Designing a minibinder for an alkylhydroperoxidase

The target is an alkylhydroperoxidase from Pseudomonadota: MTLRLDYLKHADPLPLQALTAISGYLRESDLEPQLLALMELRASQLNGCAYCVDMHSKDLLALDTPLPRLHLLPAWREANVYSPAERAALAWTEALTRLPAGETLDRCYGELAAHFSPRAITRLTFAIIVINGWNRLNIAFGREPGQYRSGDLDTALGHALERFADLRNNDR

The starting design is an 80-residue minibinder: MDLEEYFEEVIEKELSDVRLSAWIIYYDSVEKEGIEETRETIKRIKKSIEESDKLSDEEKEALLNLLKEIEDDLDEYEKS

Modelled complex:
Amino acid sequence: MTLRLDYLKHADPLPLQALTAISGYLRESDLEPQLLALMELRASQLNGCAYCVDMHSKDLLALDTPLPRLHLLPAWREANVYSPAERAALAWTEALTRLPAGETLDRCYGELAAHFSPRAITRLTFAIIVINGWNRLNIAFGREPGQYRSGDLDTALGHALERFADLRNNDR
Amino acid sequence: MDLEEYFEEVIEKELSDVRLSAWIIYYDSVEKEGIEETRETIKRIKKSIEESDKLSDEEKEALLNLLKEIEDDLDEYEKS
């Protein structure tokens, strides 16, 4: 047991709700769900977030993902089970997760732009930012893997997203 | 979805990892409905959990413990 602090209980509501809302937005966006889950899993593997690796592996399984696409992900460059678009997104994920790792952003961006529109690229980039944020929270405070079942967080994501939609409409 | 509706979903679907949802919906309940209304809502939720035929004794204990944590937080609001 490595829980250092229960951040779900002790965080200020606003930052927690905002991060959850961005996750809800990404789930409801035009990003292909299996692609989003692959990117989330890959970032979680690189950061070593056990809770997030467990969660996103289960989400991939719930999407009926063939087993090789799940378990070959740590070696995706050597595997032939990912499309060119998926490989570009995985490279972008790694380049933005291991910023000091020396990947050239110009080359990775060029490959990404060959497969995604500018709007999709910003969505992919926010997906990477958000999963790295969750990784850091869960690692920092020692959240344990195992309890999550696919679909358990759907209500949190929808609720937080609806709150932001209400604020936008009220400001008109 | 309000807090009572969320816990009805928890019971009906037997959701497992419920803490994020419970906390963020609880925070919204206090903000929108206030401390006393949220406390009364929690009382109703606890009764529904205790009376459920769908939940095991272990599942009931886990949900009641979570609601205890939430009530402790709600008591802190009253002190401030």

The binder's second helix lies across the target, with Leu20, Trp23 and Ile24 against a largely nonpolar patch, and Asp28 and Glu31 paired with target Arg163. Just before this helix, binder Asp17 reaches target Tyr51 and Arg143. All structures here are computed, and each binding outcome comes from scoring a predicted interface, with nothing measured. Every round alters the incumbent, the best design so far.

1. What do D28A and E31Q do? Prediction: a large loss. In the starting design, both binder acids form salt bridges with target Arg163, and Asp28 also hydrogen-bonds to target His159. The variant cannot be placed reliably, plausibly because neither replacement carries the negative charge that suits arginine.

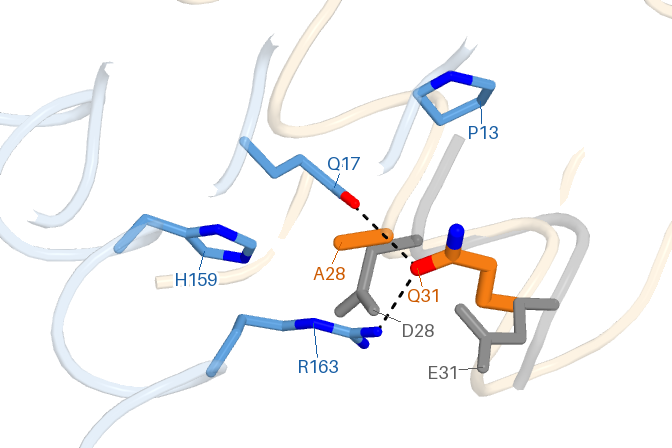
D28A and E31Q near target His159 and Arg163, with old side chains gray, new ones orange and target residues blue. These views use one predicted model apiece and draw its polar contacts as dashes; some don't hold up in repeat predictions, and the text doesn't count them.

2. How do S16Y and Y27N fare? Prediction: the modelled interface deteriorates. Binder Tyr16 rests against target Gln147 and Arg149 but lacks the serine's hydrogen bonds to Gln147 and Asp152. Binder Asn27 still touches target Pro13, yet loses the tyrosine's bonds to the backbone of target Leu8 and Lys9, perhaps because it is too short.

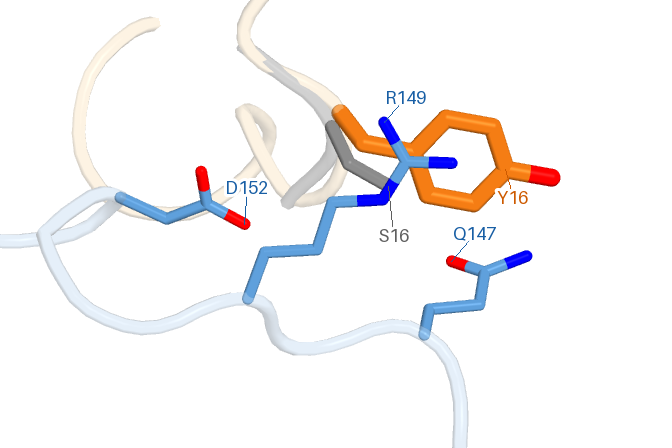
S16Y beside target Gln147, Arg149 and Asp152.

3. What about S16Q and Y27K? Prediction: the variant is superior by the score and becomes the incumbent. Binder Gln16 keeps the backbone hydrogen bonds to target Gln147 and Asp152. Binder Lys27 bonds to the backbone of target Lys9 and Ala11, as suits a long side chain ending in a hydrogen-bond donor. Binder Asp28 also gains a bond to target Gln17. Either substitution could be responsible.

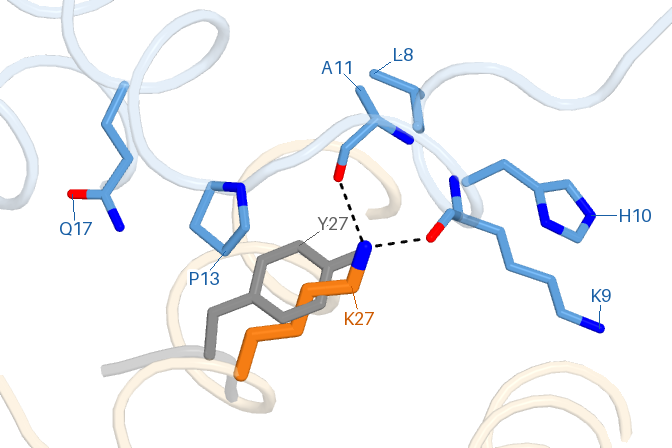
Y27K beside target Leu8, Lys9, Ala11 and Pro13.

4. What follows from R19K and E69A? Prediction: the score is about level, and the incumbent stays. Binder Lys19 preserves the arginine's salt bridge with target Asp6, so either positive side chain seems to serve. Binder Ala69 removes a negative charge near that aspartate and only grazes target Lys9, with no evident benefit.

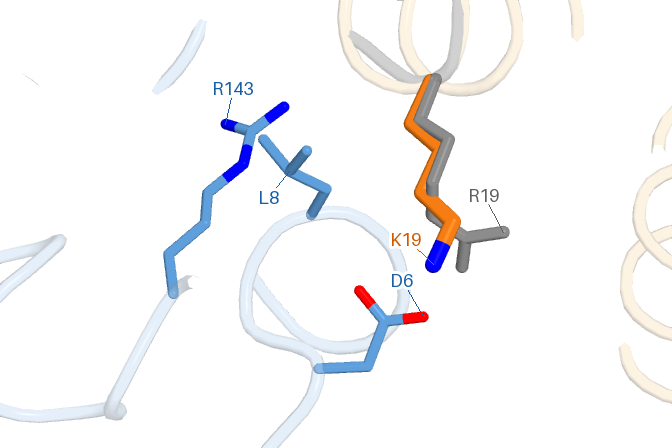
R19K near target Asp6, Leu8 and Arg143.

5. How does the design respond to E9D and I24V? Prediction: it scores below the incumbent. Each side chain is a carbon shorter, and both appear to lose reach. Binder Asp9 drops the hydrogen bond to target Thr155, while binder Val24 keeps target Leu16 and Gln17 but no longer meets Ala156 or His159.

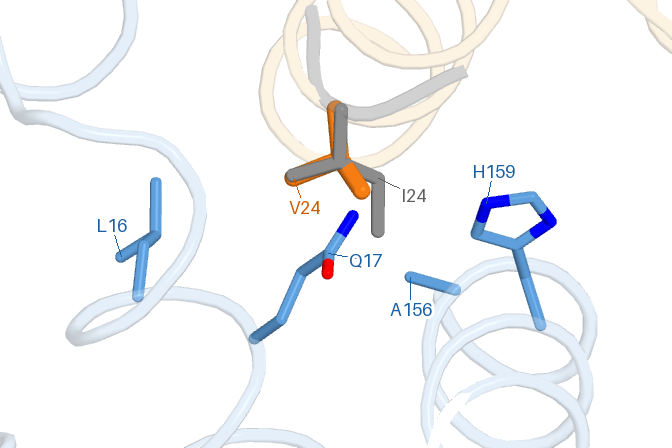
I24V among target Leu16, Gln17, Ala156 and His159.

6. What happens with Y6D and D17L? Prediction: affinity is expected to be far lower, and the binder's position becomes uncertain. Binder Tyr6 ordinarily leans on target Thr155. Binder Asp17 hydrogen-bonds to target Tyr51 and pairs with Arg143, neither of which a leucine side chain can do. That is a likely cause, though the substitutions are not separated.

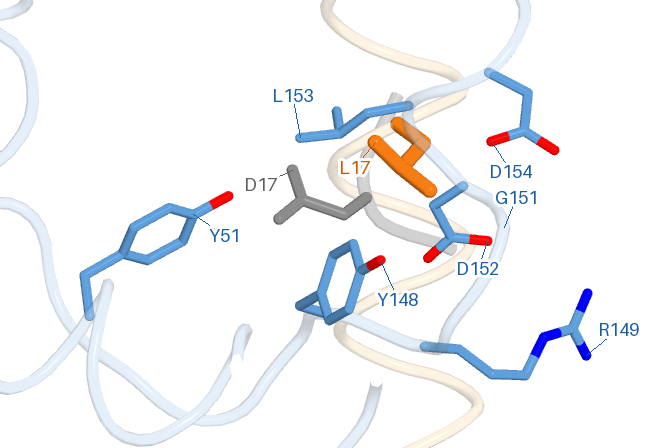
D17L, overlaid on the earlier design's pose, near target Tyr51, Tyr148 and Asp152.

7. Where do Q16N and E31D leave the design? Prediction: far below the incumbent, with no dependable binding arrangement. Both substitutions keep their chemistry but shorten the side chain. Binder Asp31 may struggle to reach target Arg163. Binder Gln16 bonds to the target through its backbone, so those bonds offer no obvious explanation.

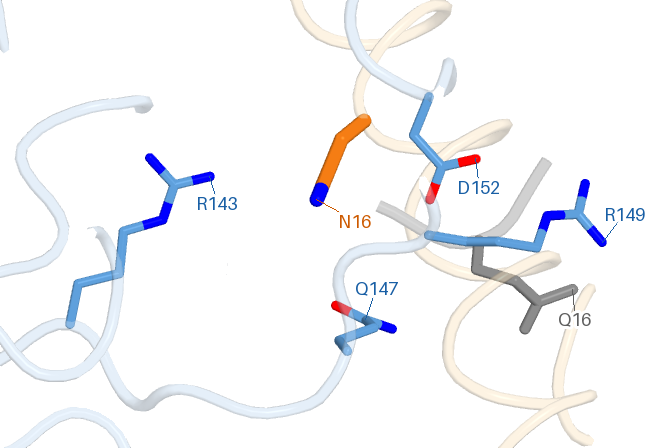
Q16N, overlaid on the earlier design's pose, near target Gln147, Arg149 and Asp152.

8. What is the effect of L20F and E31M? Prediction: the modelled interface deteriorates sharply, leaving the placement unresolved. Binder Leu20 nestles among target Leu8, Leu16, Leu153 and Ala156, where a rigid aromatic ring may fit poorly. Binder Met31 also cannot form the salt bridge with target Arg163.

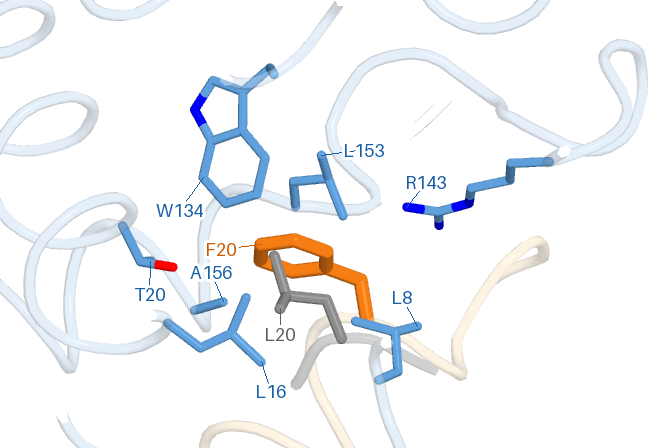
L20F among target Leu8, Leu16, Leu153 and Ala156.

9. How do L15K and K32E compare? Prediction: the variant is inferior by the score. Binder Lys15 bonds to the backbone of target Gly151, whereas leucine only brushes the target. Binder Glu32 turns a like-charge encounter with target Arg163 into a salt bridge. However, binder Met1 leaves target Thr155, and binder Ile24 trades target Leu16 and Ala156 for Thr20. The lost packing may outweigh the new polar contacts.

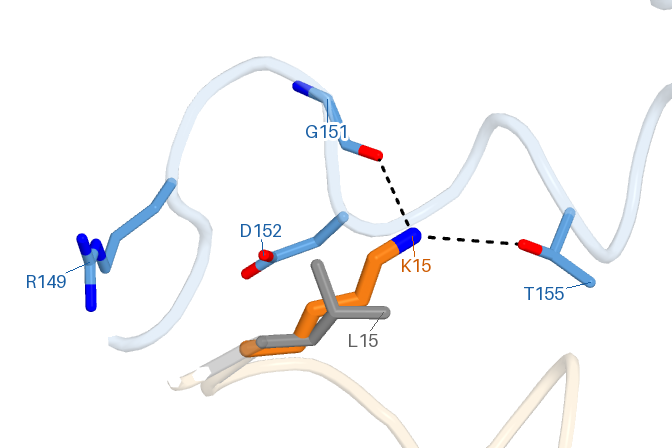
L15K near target Gly151, Asp152 and Thr155.

10. What comes of L20S and S21E? Prediction: a large loss, without a trustworthy model of the complex. Serine removes most of binder Leu20's nonpolar surface. Glutamate puts a larger, charged group where binder Ser21 sits against target Ala156 and bonds to its backbone. Either could unsettle the helix's fit.

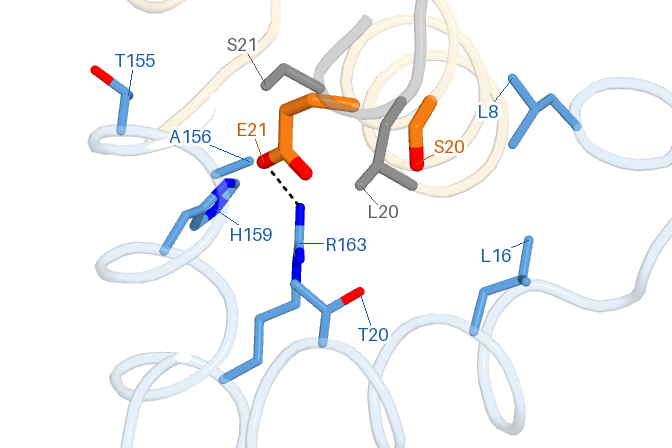
L20S and S21E near target Leu8, Leu16 and Ala156.

11. What do W23Q and K27F bring? Prediction: the variant scores far below the incumbent, and its docking is uncertain. Glutamine lacks the broad ring that binder Trp23 lays over target Leu8 and Lys9. Phenylalanine cannot donate binder Lys27's hydrogen bonds to the target backbone. Both changes plausibly weaken the hold on this stretch.

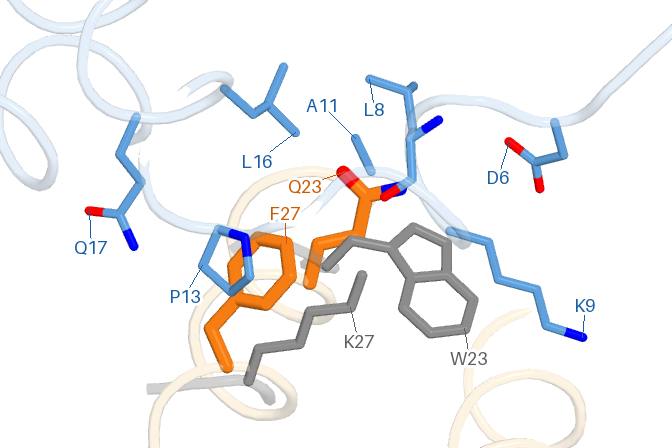
K27F and W23Q, overlaid on the earlier design's pose, near target Leu8, Lys9, Ala11 and Pro13.

12. How do S21A and E69D perform? Prediction: a gain, and both are carried into the new incumbent. Binder Ala21 gives up serine's hydrogen bond but stays against target Ala156, a fitting partner for a small, helix-favoring residue. Binder Asp69 remains near target Asp6 while adding a salt bridge with Lys9, and binder Asp17 now also presses against target Tyr51. Neither substitution can take sole credit.

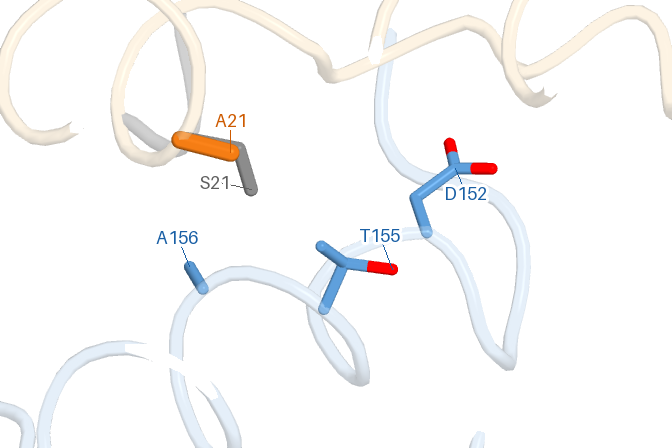
S21A near target Asp152, Thr155 and Ala156.

13. What results from L15K and I24L? Prediction: the variant is far inferior by the score. Binder Lys15 again bonds to the backbone of target Gly151. Binder Leu24 picks up target Thr20 but loses Ala156 and His159, and binder Asp28 loses its hydrogen bonds to target Gln17 and His159. Isoleucine's shape may matter here, since valine misses Ala156 and His159 too.

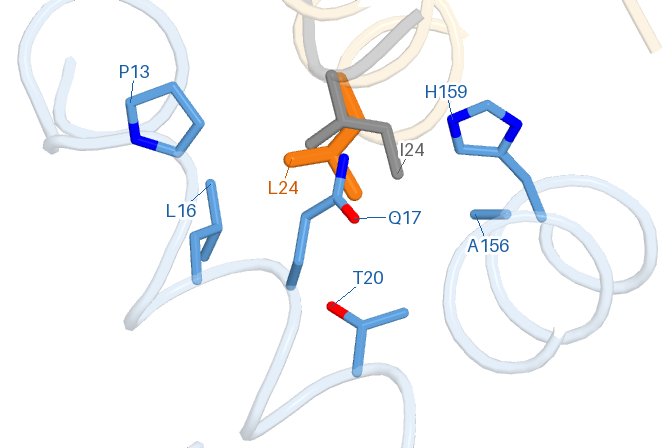
I24L among target Leu16, Gln17, Thr20, Ala156 and His159.

14. And L15K with D72E? Prediction: a large loss, with no reliable placement. In the incumbent, binder Leu15 only skims target Asp152, and binder Asp72 has no lasting contact with the target. The contacts do not explain this result.

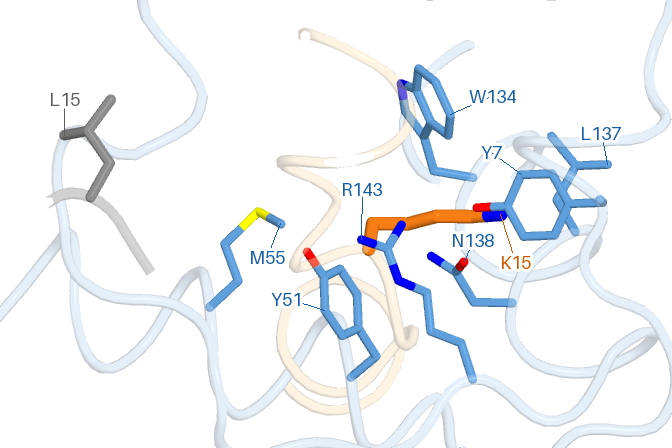
L15K, overlaid on the earlier design's pose, with target Tyr51, Trp134 and Arg143 drawn.

15. What does L15K do alongside I25L? Prediction: the modelled interface deteriorates. Binder Leu25 meets target His159 just as isoleucine does. Binder Lys15 bonds to the backbone of target Gly151, but binder Ile24 loses target Leu16 and Ala156, as in round 9. This recurrence suggests that Lys15 shifts the binder's seating, although it is never tested alone.

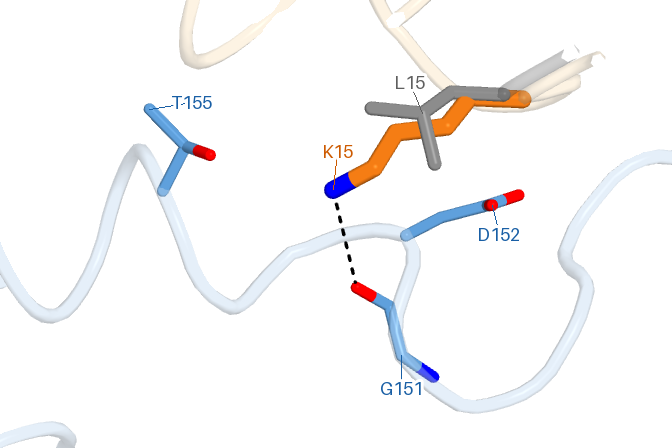
L15K beside target Gly151, Asp152 and Thr155.

The best design comes from round 12 and carries S16Q, S21A, Y27K and E69D. It scores far above the start, and its interface is predicted with confidence: MDLEEYFEEVIEKELQDVRLAAWIIYKDSVEKEGIEETRETIKRIKKSIEESDKLSDEEKEALLNLLKDIEDDLDEYEKS

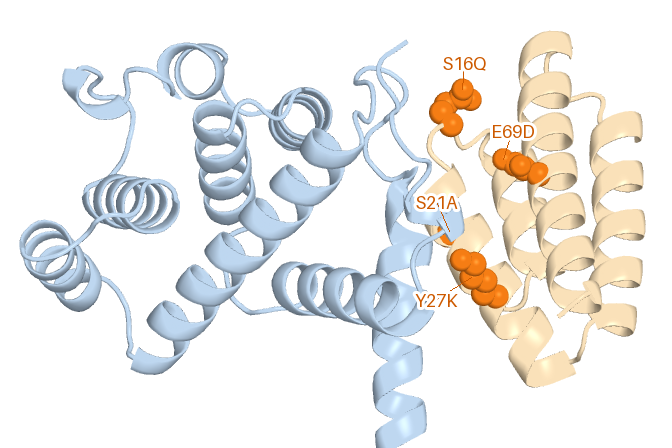
The final complex, with the target pale blue, the binder pale orange and side chains that differ from the start as orange spheres.

What does this target want from a binder? The predictions favor a nonpolar center of binder Leu20, Trp23 and Ile24 over target Leu8, Leu16 and Ala156, with a small residue at binder position 21. Around it, they favor acids at binder position 17 for target Tyr51 and Arg143, and at 28 and 31 for target Arg163. Binder position 27 appears to need a long hydrogen-bond donor and 19 a positive charge, while Gln16 and Asp69 belong to the best-scoring combination.

The predictions argue against shortening or neutralizing the acids at binder positions 17, 28 and 31, reshaping Leu20 or Ile24, and placing lysine at 15. Because every round pairs substitutions, these preferences for individual positions remain inferences.